# A nanobody against a NUDIX domain-containing protein

The target was a NUDIX domain-containing protein: MNTRVQTRVSAYAVAVEDGQLLLARLSDASPVFTPGLWHLPGGGIDPGEQPVEALARELREETGLELVAARLLDARTYAVQRHGIDWNLTALFYAVDLKAGAPVVVETDGSTDAAVWIPLADLDDSLLSPAAADALRLLAPSP

The starting nanobody, numbered sequentially along its chain, was: EVQLVESGGGVVQPGGSLRLSCVASRIVSRIDTAAWYRQTPGNQRDWLATISKSGTRIYADSVKGRFTVSRDNAKNTVYLQMNSLRPEDTALYYCRDDKNGYWGQGTLVTVSS

Predicted starting complex, target first:
């Protein structure tokens, strides 16, 4: 009865080129994860969308880049409290191929204030959203 | 109350250098992950660089190779070294404590001949 749990399903892009991961810096408008963290491009799947359609839309908005191909890698859940809301987020991670180009944030007043290719060697967990940190682990070689 | 204070702005010719400082005004509050931004009139703040608590540095493409972010944790201070300045670097420069969401009031950098 007194629960404030909100459920969200999001699609996220894991794009790697030349040893660099495409990341989006969360703005103060971020609804779920803490502003200033580096997060994956992507976002919530709207009613009537397939996950890959949402991914393409979010990539255009947040990075200006066009999705060429996507392959599902993994799914994970996150429990996050923000602004008095208990979020239950399901994240779908997609390996993506993007059309060549420099990332530019297209949306105004959105949840992203920068999009950047960052060398994998330069990333540490303290800079990353929980989802982005898990994506980095997915890129590590498995035994 | 925690406040961040930027300093080091001024007028410089193209090709010149400036070093900006950002210091927390309260001794009990330590800067965690910090970022530098700049803003021109009528535009949103542009992210420039981030430095983590452990010293990991990330830069925007527009300043990579020209700007260096650093920190001195004993002094609770973050720096932005700006080299090879261009007229388009003219802006109000802000520092931000990412973890706590605090902003400074900004320091003006003008690059003109």
């Amino acid at each position: 009865m007194n629960t404030r749990v909100q459920t969200r399903v999001s699609a996220y892009a894991v794009a790697v080129e030349d040893g660099q991961l495409l990341l989006a810096r969360l703005s103060d408008a971020s609804p779920v994860f803490t502003p200033g963290l580096w997060h994956l491009p992507g976002g919530g799947i709207d009613p009537g969308e397939q996950p890959v359609e949402a991914l393409a839309r979010e990539l255009r908005e947040e990075t200006g880049l066009e999705l060429v191909a996507a392959r599902l890698l993994d799914a994970r859940t996150y429990a996050v409290q923000r602004h008095g809301i208990d979020w239950n987020l399901t994240a779908l991670f997609y390996a993506v191929d993007l059309k060549a180009g420099a990332p530019v944030v297209v949306e105004t007043d959105g949840s992203t204030d920068a999009a950047v290719w960052i060398p994998l060697a330069d990333l540490d967990d303290s800079l990353l959203s929980p989802a982005a940190a898990d994506a980095l682990r997915l890129l590590a070689p498995s035994p | 109350e925690v406040q961040l204070v930027e300093s080091g702005g001024g007028v410089v010719q193209p090709g010149g250098s400036l070093r900006l400082s950002c210091v927390a005004s309260r001794i009990v509050s330590r800067i965690d992950t910090a970022a530098w931004y700049r803003q021109t009139p009528g535009n949103q703040r542009d992210w420039l660089a981030t430095i983590s608590k452990s010293g990991t540095r990330i830069y925007a493409d527009s300043v990579k190779g020209r700007f260096t972010v650093s920190r001195d944790n004993a002094k609770n201070t973050v720096y932005l070294q700006m080299n090879s300045l261009r007229p388009e670097d003219t802006a109000l420069y802000y520092c931000r404590d990412d973890k706590n969401g605090y902003w400074g009031q900004g320091t003006l950098v003008t690059v003109s001949s």

Every structure and binding outcome here was computed, and nothing was measured.

## Design 1: S29P

Ser29, in the nanobody's CDR1, had no consistent contact with the target. Proline there was predicted to be tolerated, with no clear gain, so the starting sequence remained the baseline.

Pro29 did not engage the target either. Elsewhere, binder Tyr37 gained packing against target Arg25 but lost its hydrogen bond to target Asp113, while binder Thr56 settled against target Asp122 and hydrogen-bonded to its backbone. These shifts apparently added up to little.

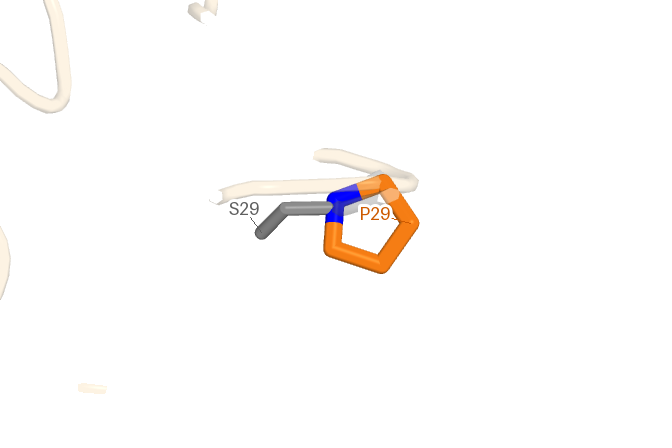
S29P, with the old binder laid onto the new pose, the old side chain gray and the new one orange; target residues, blue in close-ups, are too distant to appear. Each close-up shows one of several predicted models, with close polar atoms joined by dashes; only those that persist from model to model count as bonds in the text.

## Design 2: D98S

Asp98 in CDR3 formed a salt bridge with target Arg25 and lay against target Gly36, both on strands. The swap to serine was predicted to be damaging and was dropped.

The complex could no longer be modelled reliably. Serine can hydrogen-bond, but it is short and neutral, so the lost charge pair was the likely cause.

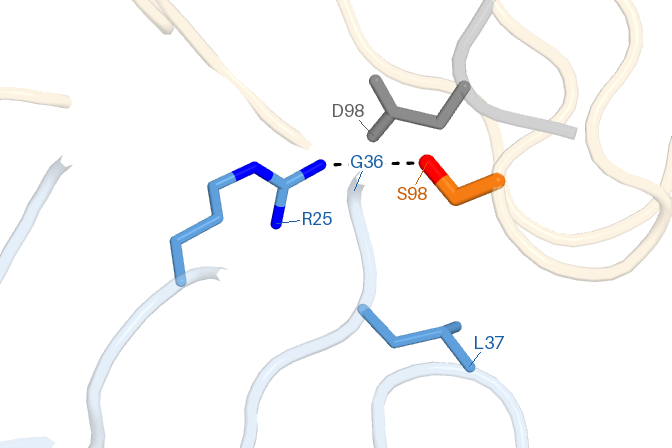
D98S beside target Arg25, Gly36 and Leu37.

## Design 3: T56W

In CDR2, Thr56 hydrogen-bonded to target Asp124 and rested against target Leu127. Tryptophan was expected to reduce affinity, and the baseline kept threonine.

No dependable binding mode emerged. The swap removed a hydroxyl and added a large ring, so a lost hydrogen bond, crowding or both could have been responsible.

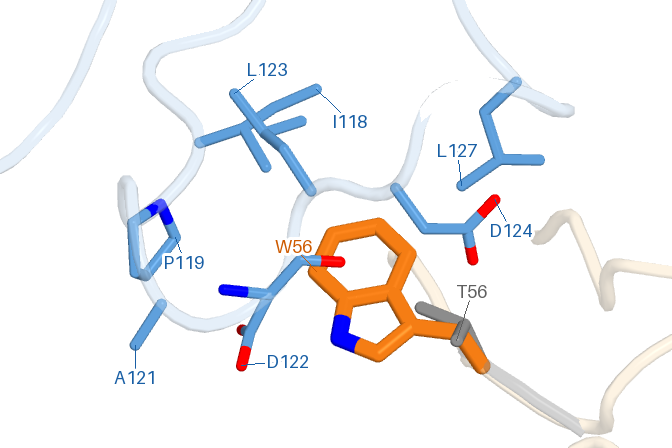
T56W laid onto the baseline pose, near target residues including Asp122, Asp124 and Leu127.

## Design 4: S52K

Ser52, also in CDR2, sat against Leu127 in a helical stretch of the target. Replacing it with lysine was predicted to be damaging, so serine stayed.

The nanobody's placement became uncertain. A long, charged side chain probably fitted poorly where a small one had met a hydrophobic leucine, even with acidic target residues nearby.

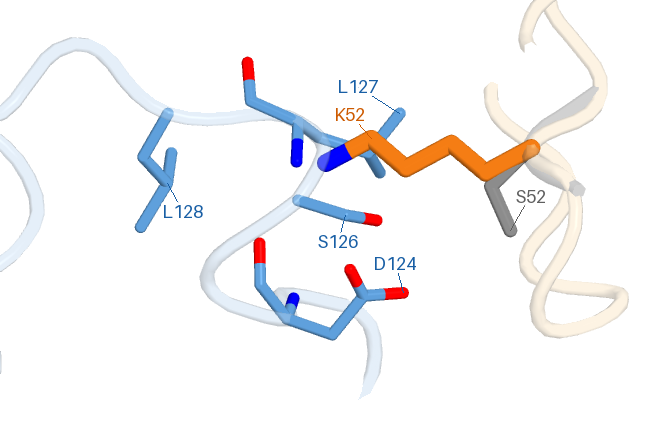
S52K laid onto the baseline pose, with target Asp124, Ser126, Leu127 and Leu128.

## Design 5: R96M

Arg96 in CDR3 had mixed surroundings: it formed a salt bridge with Asp28 in a target loop, but lay close to the like charge of target Arg25. Methionine was expected to reduce affinity and was not kept.

There was no trustworthy pose from which to read contacts. A neutral side chain removes repulsion and attraction together, and the result suggested that the attraction mattered more.

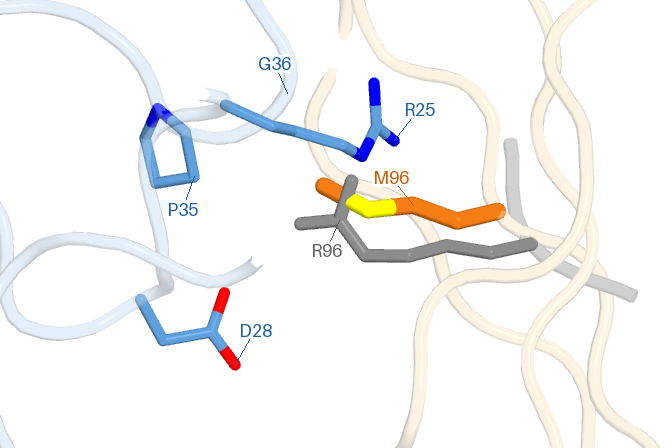
R96M among target Arg25, Asp28, Pro35 and Gly36.

## Design 6: D98Y

This swap put tyrosine in place of binder Asp98, the partner of target Arg25 and neighbor of target Gly36. It was predicted to be damaging, leaving the baseline unchanged.

The model did not settle on a convincing complex. An aromatic ring can stack with arginine, but that possibility apparently did not make up for the missing carboxylate.

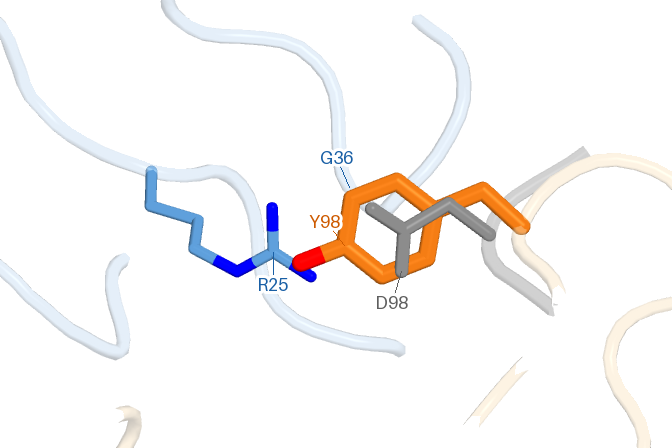
D98Y laid onto the baseline pose, beside target Arg25 and Gly36.

## Design 7: R96N

Asparagine replaced binder Arg96, which had paired with target Asp28 near target Arg25. Reduced affinity was expected, and arginine was retained.

The binding geometry was unresolved. Asparagine is polar, but it lacks the reach and positive charge that probably made arginine a good partner for that aspartate.

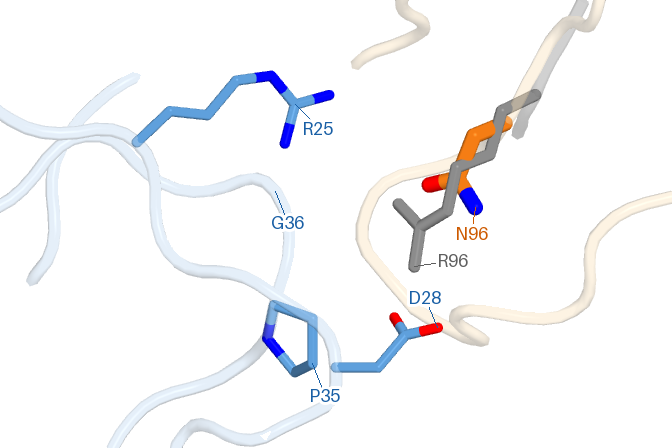
R96N with target Arg25, Asp28, Pro35 and Gly36.

## Design 8: D98H

Binder Asp98, salt-bridged to target Arg25, became histidine. The prediction was that this would be damaging, so the swap was discarded.

No reliable interface was obtained. Histidine offers hydrogen bonds but is ordinarily neutral or positive, presumably a poor substitute for an acid facing arginine.

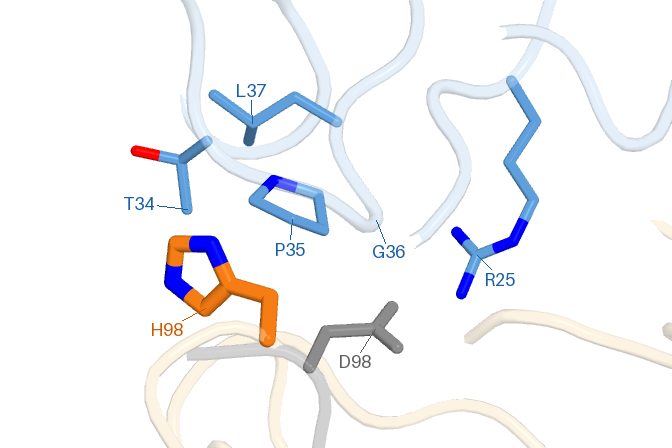
D98H near target Arg25 and the stretch from Thr34 to Leu37.

## Design 9: D98G

Glycine removed the side chain of binder Asp98, the residue touching target Arg25 and Gly36. This was expected to reduce affinity, and the baseline stood.

The nanobody could not be placed with confidence. Since glycine adds no bulk, the result pointed toward lost interactions, though a more flexible CDR3 may also have contributed.

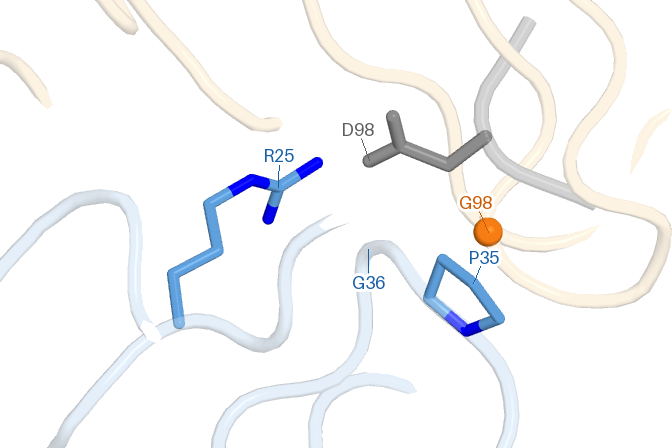
D98G beside target Arg25, Pro35 and Gly36.

## Design 10: D32S

Asp32 in CDR1 made no persistent contact with the target. Serine was predicted to be advantageous, and this design became the baseline.

Ser32 had no lasting target contact either, so the contacts did not explain the gain. Removing a negative charge may have suited a site rich in aspartates, or the swap may have altered the loop's preferred shape.

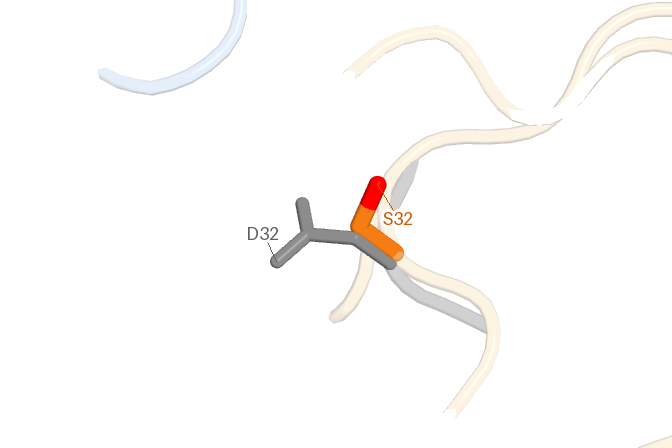
D32S, with no target residue near enough to be drawn.

## Design 11: D98N

On the baseline now carrying D32S, asparagine replaced binder Asp98, which still paired with target Arg25 and touched target Gly36. The swap was predicted to be severely damaging and was rejected.

It yielded no credible pose. Asparagine nearly matches aspartate in size and shape, making this good evidence that the negative charge mattered.

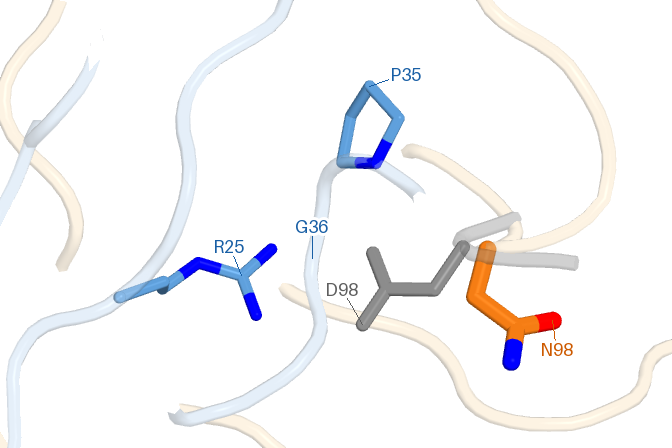
D98N laid onto the baseline pose, with target Arg25, Pro35 and Gly36.

## Design 12: D98L

Leucine took the place of binder Asp98, opposite target Arg25 and Gly36. It was expected to reduce affinity greatly, so aspartate stayed.

The modelled complex was too uncertain to interpret. Leucine branches like aspartate but is nonpolar, and probably left the target's arginine without a countercharge at this position.

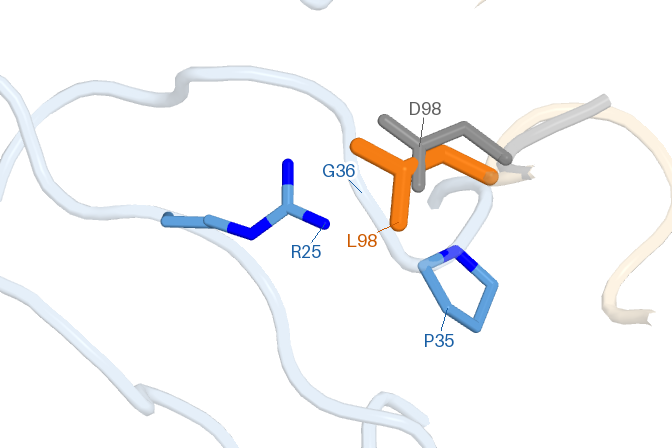
D98L laid onto the baseline pose, near target Arg25, Pro35 and Gly36.

## Design 13: R96F

Binder Arg96, bridging to target Asp28 alongside target Arg25, was swapped for phenylalanine. Predicted to be strongly damaging, the change was not carried forward.

No well-defined arrangement resulted. Like methionine and asparagine, phenylalanine cannot form the salt bridge, which was the simplest explanation for all three losses.

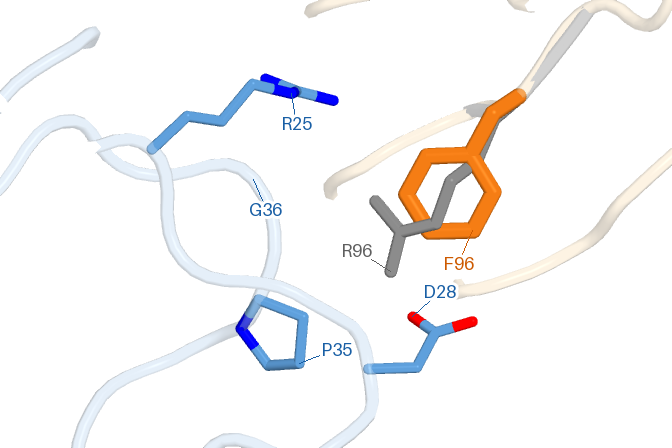
R96F laid onto the baseline pose, among target Arg25, Asp28, Pro35 and Gly36.

## Design 14: S54K

Ser54 in CDR2 only grazed target Asp124. Lysine was expected to enhance affinity, and S54K joined D32S in the baseline.

Lys54 also made only marginal contact with that aspartate, so no new bond accounted for the gain. Longer-range attraction to target Asp122, Asp124 and Asp125 was a plausible cause. Position 54 may also have offered lysine more room than position 52 had.

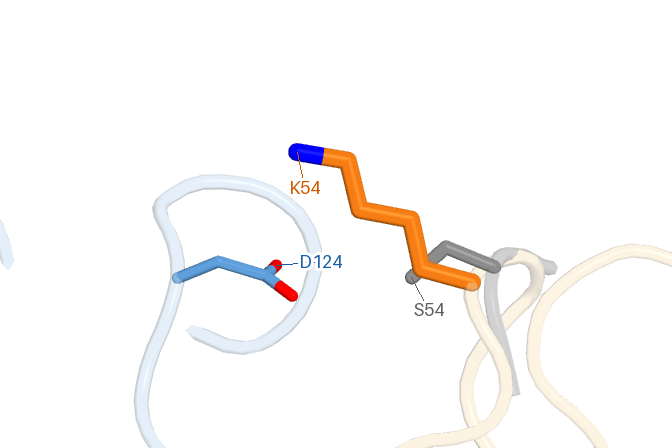
S54K beside target Asp124.

## Design 15: T33N

Thr33 in CDR1 lightly brushed target Ser126 and Leu127. Asparagine was predicted to be highly advantageous, and the swap entered the baseline.

Asn33 hydrogen-bonded to both the backbone and the side chain of target Ser126. CDR2 gained contacts too: binder Lys53 lay against target Ser126, while binder Lys54 pressed against target Asp124 and formed a salt bridge with target Asp125. The amide, able to donate and accept hydrogen bonds, probably anchored this helical stretch and helped seat CDR2. Whether the gain depended on the earlier swaps was not tested.

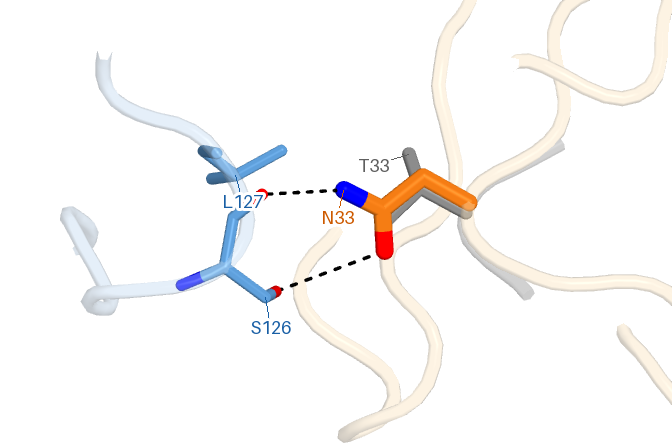
T33N beside target Ser126 and Leu127.

## The design carrying D32S, T33N and S54K

The best design combined these three swaps, which together were expected to enhance affinity greatly over the starting nanobody.

Its sequence was: EVQLVESGGGVVQPGGSLRLSCVASRIVSRISNAAWYRQTPGNQRDWLATISKKGTRIYADSVKGRFTVSRDNAKNTVYLQMNSLRPEDTALYYCRDDKNGYWGQGTLVTVSS

Its interface was predicted with confidence. Beyond the contacts already described, binder Ser52 hydrogen-bonded to target Asp124, and binder framework residue Trp103 to target Asp28. Neither bond could be assigned to a single swap.

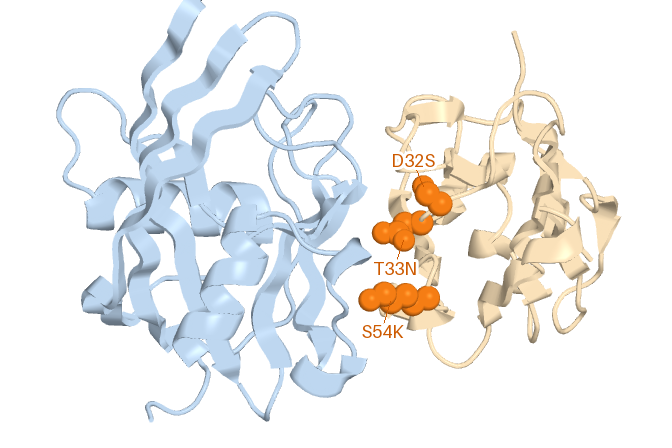
The whole final complex, with the target pale blue, the binder pale orange and the side chains changed by D32S, T33N and S54K as orange spheres.

## What this target wants from a binder

The predictions favored two complementary charges in CDR3: Asp98 facing target Arg25, and Arg96 facing target Asp28. Every replacement tried at either position was predicted to be damaging, although none of them preserved the original charge.

Around the target's acidic helical stretch, the predictions favored a binder with a hydrogen-bonding amide at 33, a lysine at 54 and small hydroxyl side chains at 52 and 56. Serine was preferred to aspartate at 32, despite having no stable target contact.

Binder Trp47 and Ile58 supplied hydrophobic packing around target Trp38, with Trp47 also covering target Ala114 and Val116, and Ile58 meeting target Ile118 and Leu127. In the framework, Tyr37 hydrogen-bonded to target Arg25 and Asp113, and Gln44 to target Asp109. These binder positions were never varied, so the case for keeping them rested on modelled contacts alone.

The predictions argued against removing either CDR3 salt bridge, placing a bulky ring at 56 or putting lysine at 52. Added positive charge appeared useful at the fringe of the acidic patch, but not directly against target Leu127.